Binder substitutions against a bacterial nucleotidyltransferase domain-containing protein

Target sequence: MTQKLQLEKVNTIIAEVIRWASYCNNISAIALVGSWARGTARTDSDIDLMFLTPDPSYFKSDRAWIDEIDWKSFGCDVVAWEDKDYGLVWSCHIYLTDETEIEFSFGHFSWASVNPIDAGTLSVVSNGCRILYDPEGLLSQLLKYI

Starting binder: QQLSKEERKEELISELLSLFLTLYSLYQEEVSKMSDDEKKKFLKLIKSVVENNLEYYGISREEIKEYAKSIGDNEAYDDFSEFFEIIEELENQ

Structure prediction before any mutation:
């Protein structure tokens, strides 16, 4: 299977995530991070999405948003999910029927603070960060320090 | 494998074109189901995705169109041109 066909699938997933996000009033920025952002992804690499929000607990406390994403639009369903709270970031790792794995990470604006820059944040963005949506410049401001 | 500067830029343009057309295709599928307000919100987010990527990477709208032309993909050229006209209309409101 060629890398081009896998990229088309990743773009379809990103497009659906963007569609879903358009119905959310509490998402302030979106970035692709990790190996897909830095161009080193393998065909089985996780898709890592970073969201900035004024209220990460909205997504953590009620998982209804997982069902709002139209997984079937790209031929998948959710098998399972698991989450981890890293303090500044809450992450939800979603496992799909075709073995695709997508990590949704939600952080408050302070995750992207530049005074001071959080060490964990710096590690993530230094390893690849492709801004998808950033109308307030929160992510672009951060990326200037790299 | 090491790519030249022009080859790396061309790969990026190709990836951006693919993403933008995927977004446009999804918009076209959804537009009849959306209220005017929902359509505006979706277009605003799509516009931000397009503009943030073009600005961050220093790629112009014209470079995307010229790439589609260079590979002989008339449908991609027409779709992207149409997509960008829709985005421009939103800018002027």
């Amino acid at each position: 299977m060629t890398q081009k066909l896998q990229l088309e699938k990743v773009n379809t997933i990103i497009a659906e995530v963007i569609r879903w996000a358009s119905y959310c009033n509490n998402i302030s920025a979106i970035a692709l991070v990790g190996s897909w952002a830095r161009g080193t992804a393998r065909t089985d690499s996780d898709i890592d999405l970073m969201f900035l929000t004024p209220d990460p607990s909205y997504f953590k406390s009620d998982r209804a948003w997982i069902d709002e994403i139209d997984w079937k639009s790209f031929g998948c369903d959710v098998v399972a999910w698991e989450d981890k709270d890293y303090g500044l970031v809450w992450s939800c790792h979603i496992y799909l029927t075709d073995e695709t794995e997508i990590e949704f990470s939600f952080g408050h604006f302070s995750w992207a603070s530049v005074n001071p820059i959080d060490a964990g944040t710096l590690s993530v963005v230094s390893n690849g960060c492709r801004i998808l949506y950033d109308p307030e410049g929160l992510l672009s401001q951060l990326l200037k320090y790299i | 494998q090491q790519l030249s500067k022009e080859e790396r830029k061309e790969e990026l343009i190709s990836e951006l074109l693919s993403l933008f057309l995927t977004l446009y295709s999804l918009y076209q599928e959804e537009v009849s189901k959306m209220s005017d307000d929902e359509k505006k919100k979706f277009l605003k987010l799509i516009k931000s995705v397009v503009e943030n990527n073009l600005e961050y990477y220093g790629i112009s709208r014209e470079e995307i169109k010229e790439y589609a032309k260079s590979i002989g993909d008339n449908e991609a050229y027409d779709d992207f041109s149409e997509f960008f006209e829709i985005i421009e209309e939103l800018e002027n409101q």

All structures and binding outcomes here are computed predictions, with no measurements behind them.

Step 1. If the starting binder acquires L19Q in helix 1 and F42E in helix 2, which way does binding move? Prediction: Sharply downward, most likely. L19 lies against target N11 and I14, and F42 against target I18, R19 and S22. Polar replacements probably strip away hydrophobic packing, and the variant has no reliable pose.

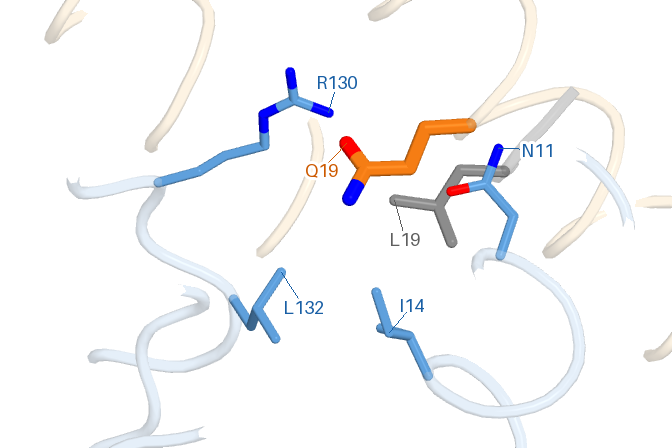
L19Q beside target N11, I14, R130 and L132, with the old side chain gray, the new one orange and target residues blue. Here and below, any dashes link polar atoms that lie close in one sampled model; the text goes by what most predictions agree on, which may be fewer bonds.

Step 2. Do V49K and Y56Q, both in helix 2, improve binding? Prediction: No, they bring a large regression. V49 rests on target I18 and L132, and Y56 on target L143. No dependable complex emerges. Burying a charged lysine in that hydrophobic patch is a plausible cause, though neither substitution is tested alone.

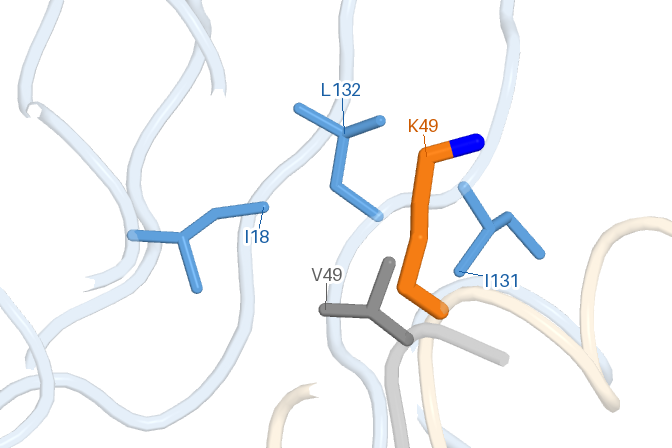
V49K beside target I18, I131 and L132.

Step 3. What does S48T in helix 2 do to binding? Prediction: It impairs binding. Threonine keeps serine's contact with target Y133 and adds P135, but binder E30 and M34 lose target R19 and Y23. The extra methyl group may nudge the binder out of its seat.

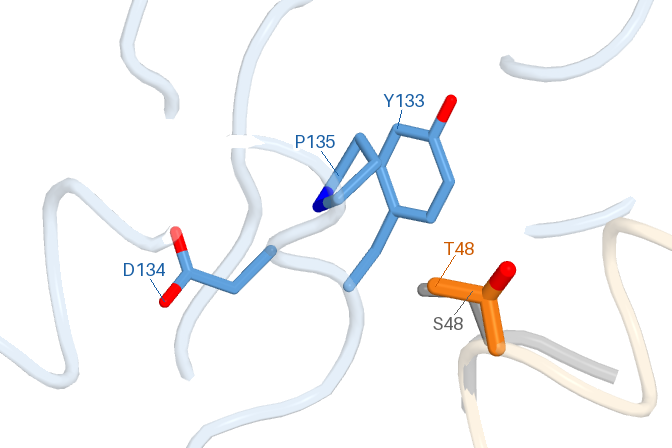
S48T beside target Y133, D134 and P135.

Step 4. Is L26H in helix 1 tolerated without loss of affinity? Prediction: No, much affinity is lost. Leucine packs against target A15 and R19, perhaps using arginine's hydrocarbon stem. The more polar histidine seems a poor substitute here, and the binder's placement becomes uncertain.

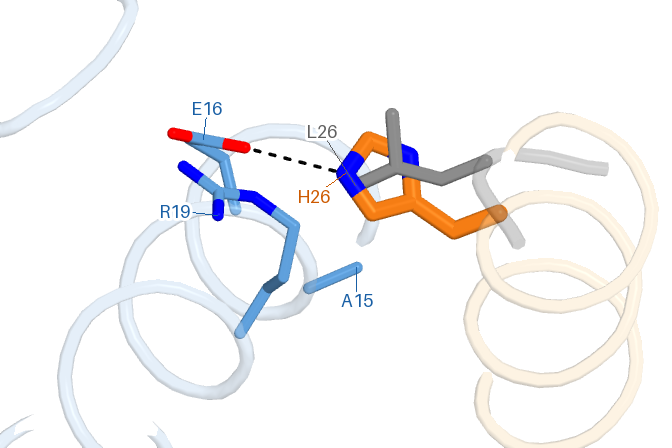
L26H beside target A15, E16 and R19.

Step 5. With N53W in helix 2, is binding tightened or loosened? Prediction: Loosened, by the look of it. Position 53 keeps its hydrogen bond to the target I131 backbone, but trades the one to target R130 for packing. Binder F42 also loses target I18, suggesting that the bulky ring disturbs the wider fit.

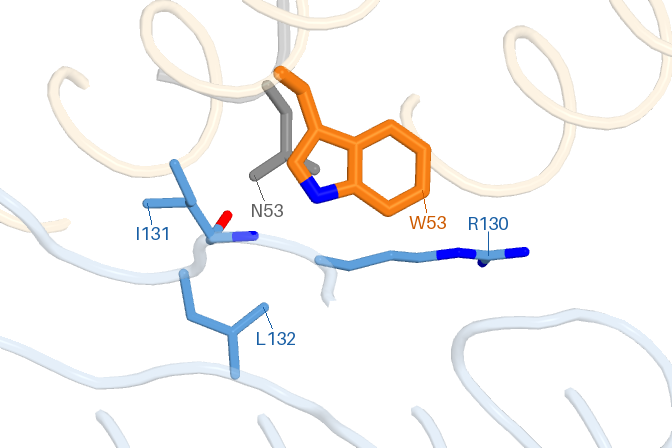
N53W beside target R130, I131 and L132.

Step 6. Do L26I in helix 1 and E38F in helix 2 impair binding? Prediction: Yes, severely. I26 still meets target A15 and R19, while F38 adds target S22 to the existing Y23 contact. However, binder F42 and V49 lose target I18, and L45 loses target A21. That weakened central packing may explain the drop.

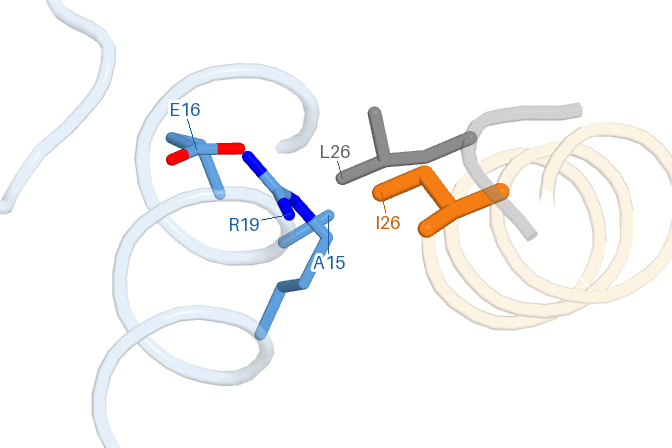
L26I beside target A15, E16 and R19.

Step 7. Which way does binding move with L19F in helix 1 and S48N in helix 2? Prediction: Strongly upward, most likely. F19 presents a larger hydrophobic face to the same target residues, N11 and I14. N48 retains target Y133 and adds a hydrogen bond to the D134 backbone, while binder N52 gains one to the target L132 backbone. Either substitution could be responsible, and both enter the working design.

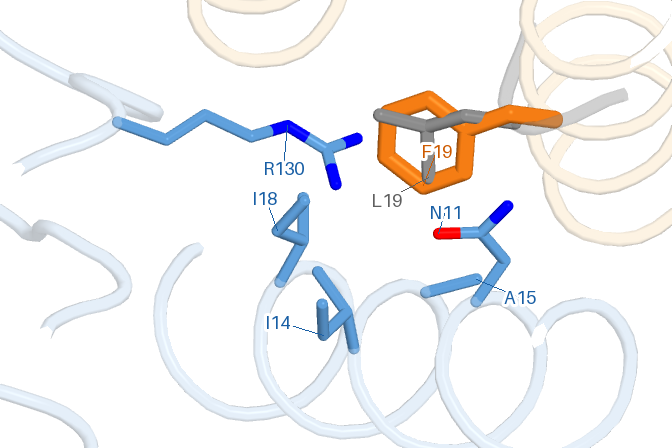
L19F beside target N11, I14, A15, I18 and R130.

Step 8. Does N53Q in helix 2 represent an improvement in binding? Prediction: Yes, an improvement. In the working design, N53 hydrogen-bonds only to target R130. Glutamine's extra reach apparently lets it bond to the target I131 backbone as well. Binder E30 also gains a salt bridge with target R19. N53Q is carried forward.

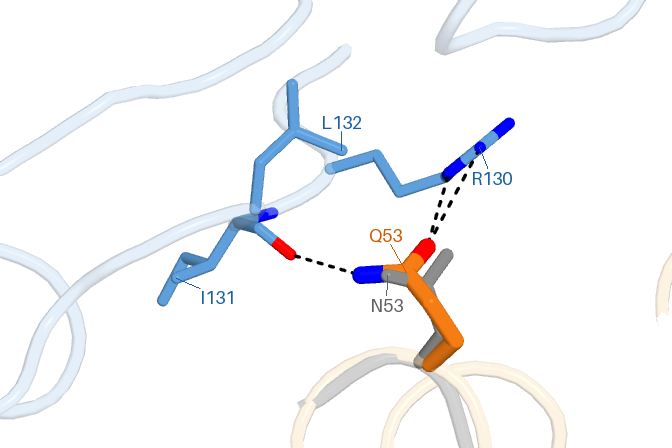
N53Q beside target R130, I131 and L132.

Step 9. What do E15Y and F19M in helix 1 do to binding? Prediction: They leave it about unchanged. Y15 keeps glutamate's contact with target L7 and adds hydrogen bonds to target N11 and R130, while M19 holds N11 but loses I14. Gain and loss may cancel, and neither substitution is kept.

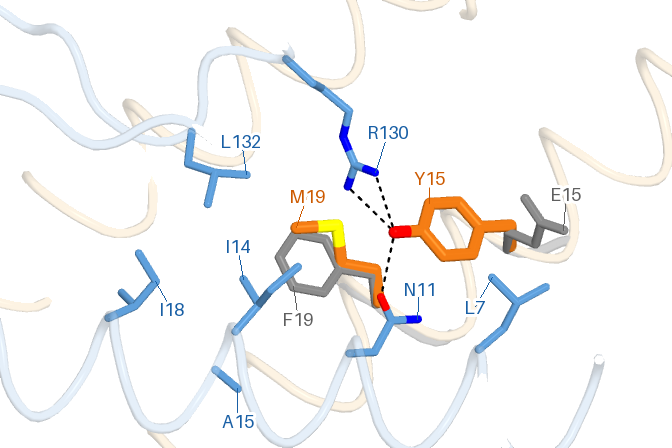
F19M and E15Y beside target L7, N11, I14 and R130.

Step 10. Are K41Q, F42A and L45Q in helix 2 tolerated without loss of affinity? Prediction: No, the loss is large. K41 hydrogen-bonds to target N25 and the backbone of S22 and C24, while F42 and L45 cover target I18 and S22. No credible pose remains, probably because so much hydrophobic surface disappears at once.

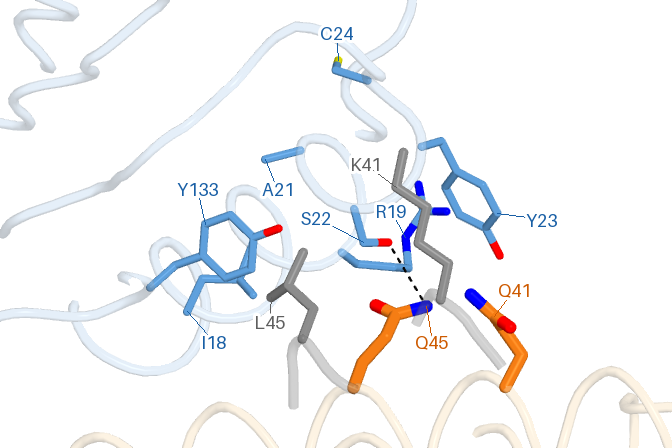
L45Q and K41Q beside target I18, A21, S22, C24 and Y133.

Step 11. With E30P in helix 1 and F42K in helix 2, is binding tightened or loosened? Prediction: Greatly loosened, it seems. E30 pairs with target R19 and hydrogen-bonds to target Y23. Proline can do neither and may distort the helix, while lysine replaces the ring on target I18 with a positive charge near R19. The modelled docking becomes unreliable.

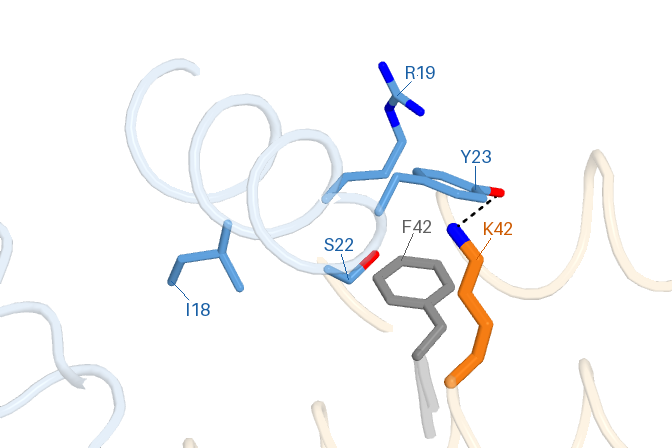
F42K beside target I18, R19, S22 and Y23.

Step 12. Do L45M and V49A in helix 2 impair binding? Prediction: No, binding is left about intact. Both positions lose target I18, but M45 still touches target A21, S22 and Y133. A49 trades valine's packing for a backbone-to-backbone hydrogen bond with target L132, which may compensate. The working design stays as it is.

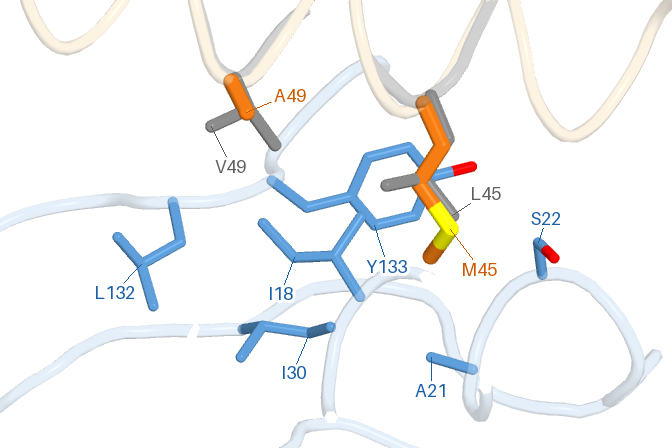
L45M and V49A beside target I18, A21, S22, L132 and Y133.

Step 13. If helix 2 acquires E38Q, L45M and Y56Q, which way does binding move? Prediction: Upward, most likely. Q38 stays against target Y23 and adds hydrogen bonds to S22, and M45 preserves leucine's contacts, including target I18. Position 56 exchanges target R130 and A37 for hydrogen bonds to the backbone of C129 and I131. Amides suit such exposed backbone, although the credit cannot be divided. All three are carried forward, which points to V49K as the likelier problem in step 2.

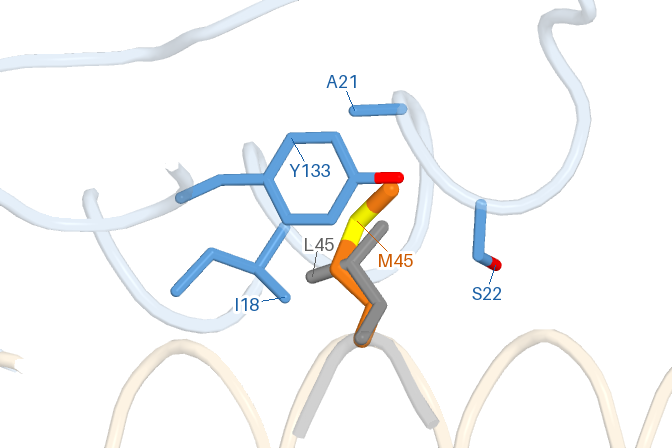
L45M beside target I18, A21, S22 and Y133.

Step 14. Do L26E in helix 1 and N48S in helix 2 improve binding? Prediction: No, they are a regression. E26 forms a salt bridge with target R19, but loses A15 and sits near the like-charged target E16. S48 keeps the hydrogen bond to the target D134 backbone but loses P135. Repulsion and reduced packing may outweigh the new ion pair.

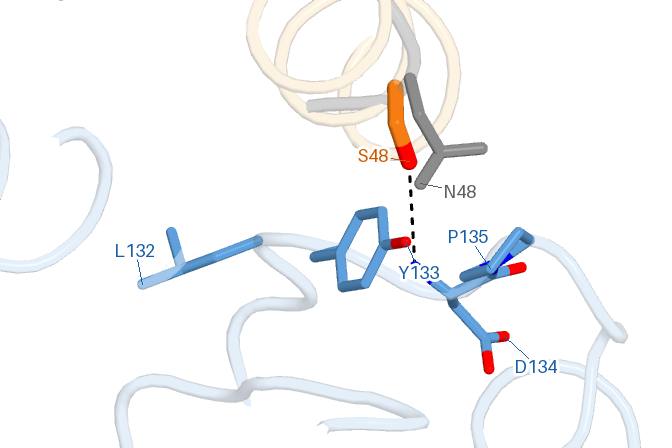
N48S beside target L132, Y133, D134 and P135.

Step 15. What do L26Y and E30N in helix 1 do to binding? Prediction: They leave it essentially unchanged. Y26 retains target A15, extends over E16 and R19, and hydrogen-bonds to E16 and S73. N30 touches target R19, as glutamate does. The contacts do not explain the lack of gain, and the pair is not adopted.

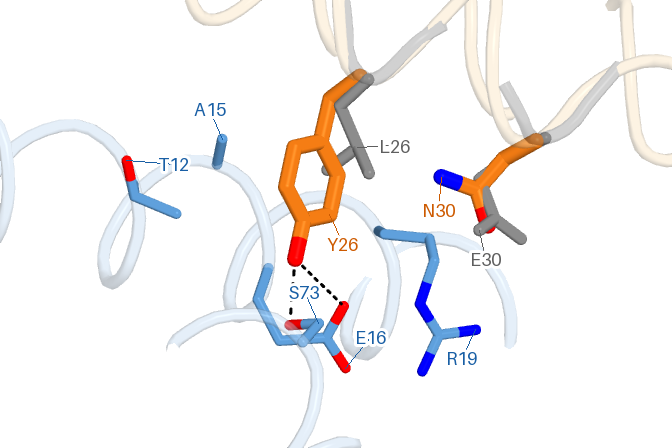
L26Y and E30N beside target A15, E16, R19 and S73.

Step 16. Are E30D in helix 1 and Y57W in helix 2 tolerated without loss of affinity? Prediction: No, affinity falls. D30 adds a salt bridge to its contact with target R19, but W57 finds no lasting partner where tyrosine lay against target R130. Binder T22 also loses target N11. The lost packing may cost more than the bridge returns.

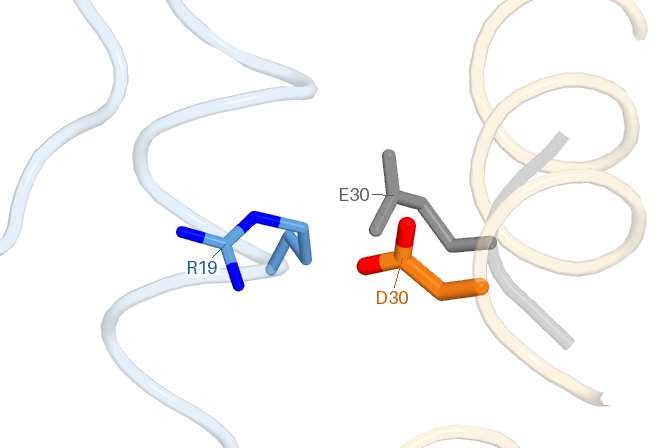
E30D beside target R19.

Step 17. With F42Y and M45Q in helix 2, is binding tightened or loosened? Prediction: Seemingly neither. Both positions lose target I18, but Y42 keeps a ring against target R19 and S22. Q45 gives up target A21, holds Y133 and hydrogen-bonds to the S22 backbone, possibly offsetting the losses. Neither substitution is retained.

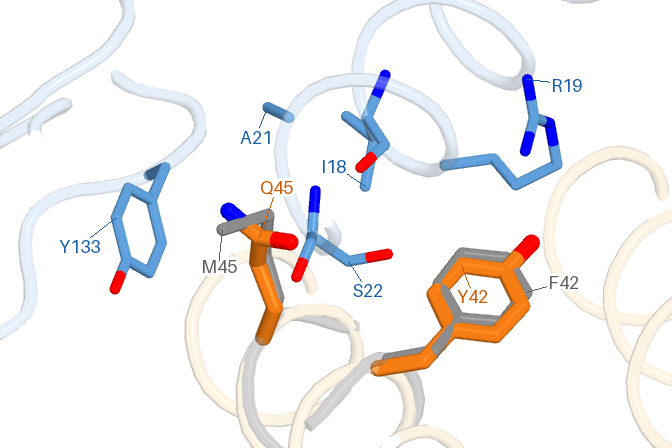
M45Q and F42Y beside target I18, R19, A21, S22 and Y133.

Step 18. Do F19A, T22H and L26H in helix 1 impair binding? Prediction: Yes, binding is impaired. The binder shifts: position 19 loses target I14 and L132, position 22 moves from target N11 to E8, and H26 hydrogen-bonds to target E16. Binder Q38 loses its bonds to target S22. Removing the phenylalanine ring may contribute, as may histidine at 26, given step 4.

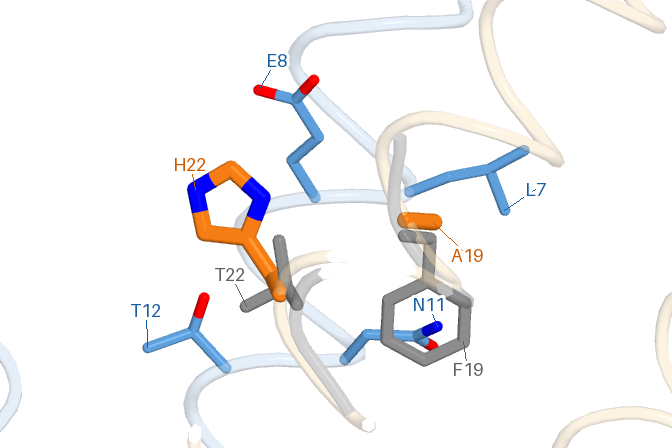
F19A and T22H beside target L7, E8, N11 and T12, with the old binder laid onto the new pose.

The best design comes from step 13 and carries L19F, E38Q, L45M, S48N, N53Q and Y56Q. It is predicted to bind far better than the starting binder, with a confidently modelled interface.

Final binder: QQLSKEERKEELISELLSFFLTLYSLYQEEVSKMSDDQKKKFLKMIKNVVENQLEQYGISREEIKEYAKSIGDNEAYDDFSEFFEIIEELENQ

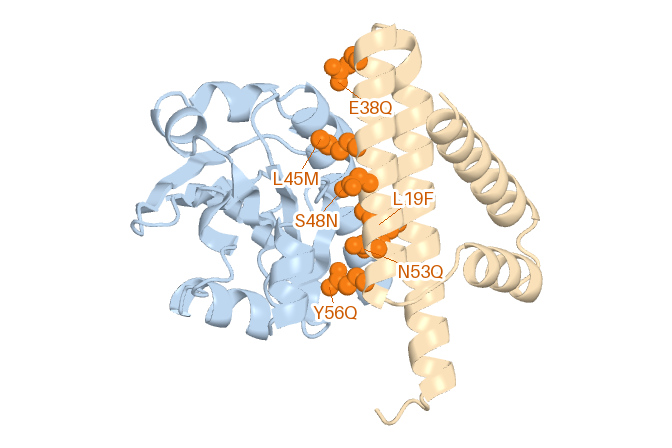
The final complex, with the target pale blue, the binder pale orange and side chains that differ from the start as orange spheres.

The predictions favor hydrophobic cover for the target helix running from N11 to S22. That means a large nonpolar side chain at binder position 19, leucine or perhaps tyrosine at 26, an aromatic ring at 42, methionine or leucine at 45, and a small nonpolar residue at 49. Glutamine at 45 appears tolerable alongside an aromatic 42.

Along target C129 to D134, the predictions favor amides that reach the backbone: asparagine at binder positions 48 and 52, and glutamine at 53 and 56. The best design also has Q38 bonding to target S22 and Y57 lying against target R130. Among these substitutions, only N53Q is shown to help on its own.

The predictions argue against histidine at 26, threonine at 48 and tryptophan at 53, each unfavorable alone. On evidence from combined substitutions, they also discourage charges at 26, 42 and 49, alanine at 19 or 42, proline at 30 and tryptophan at 57.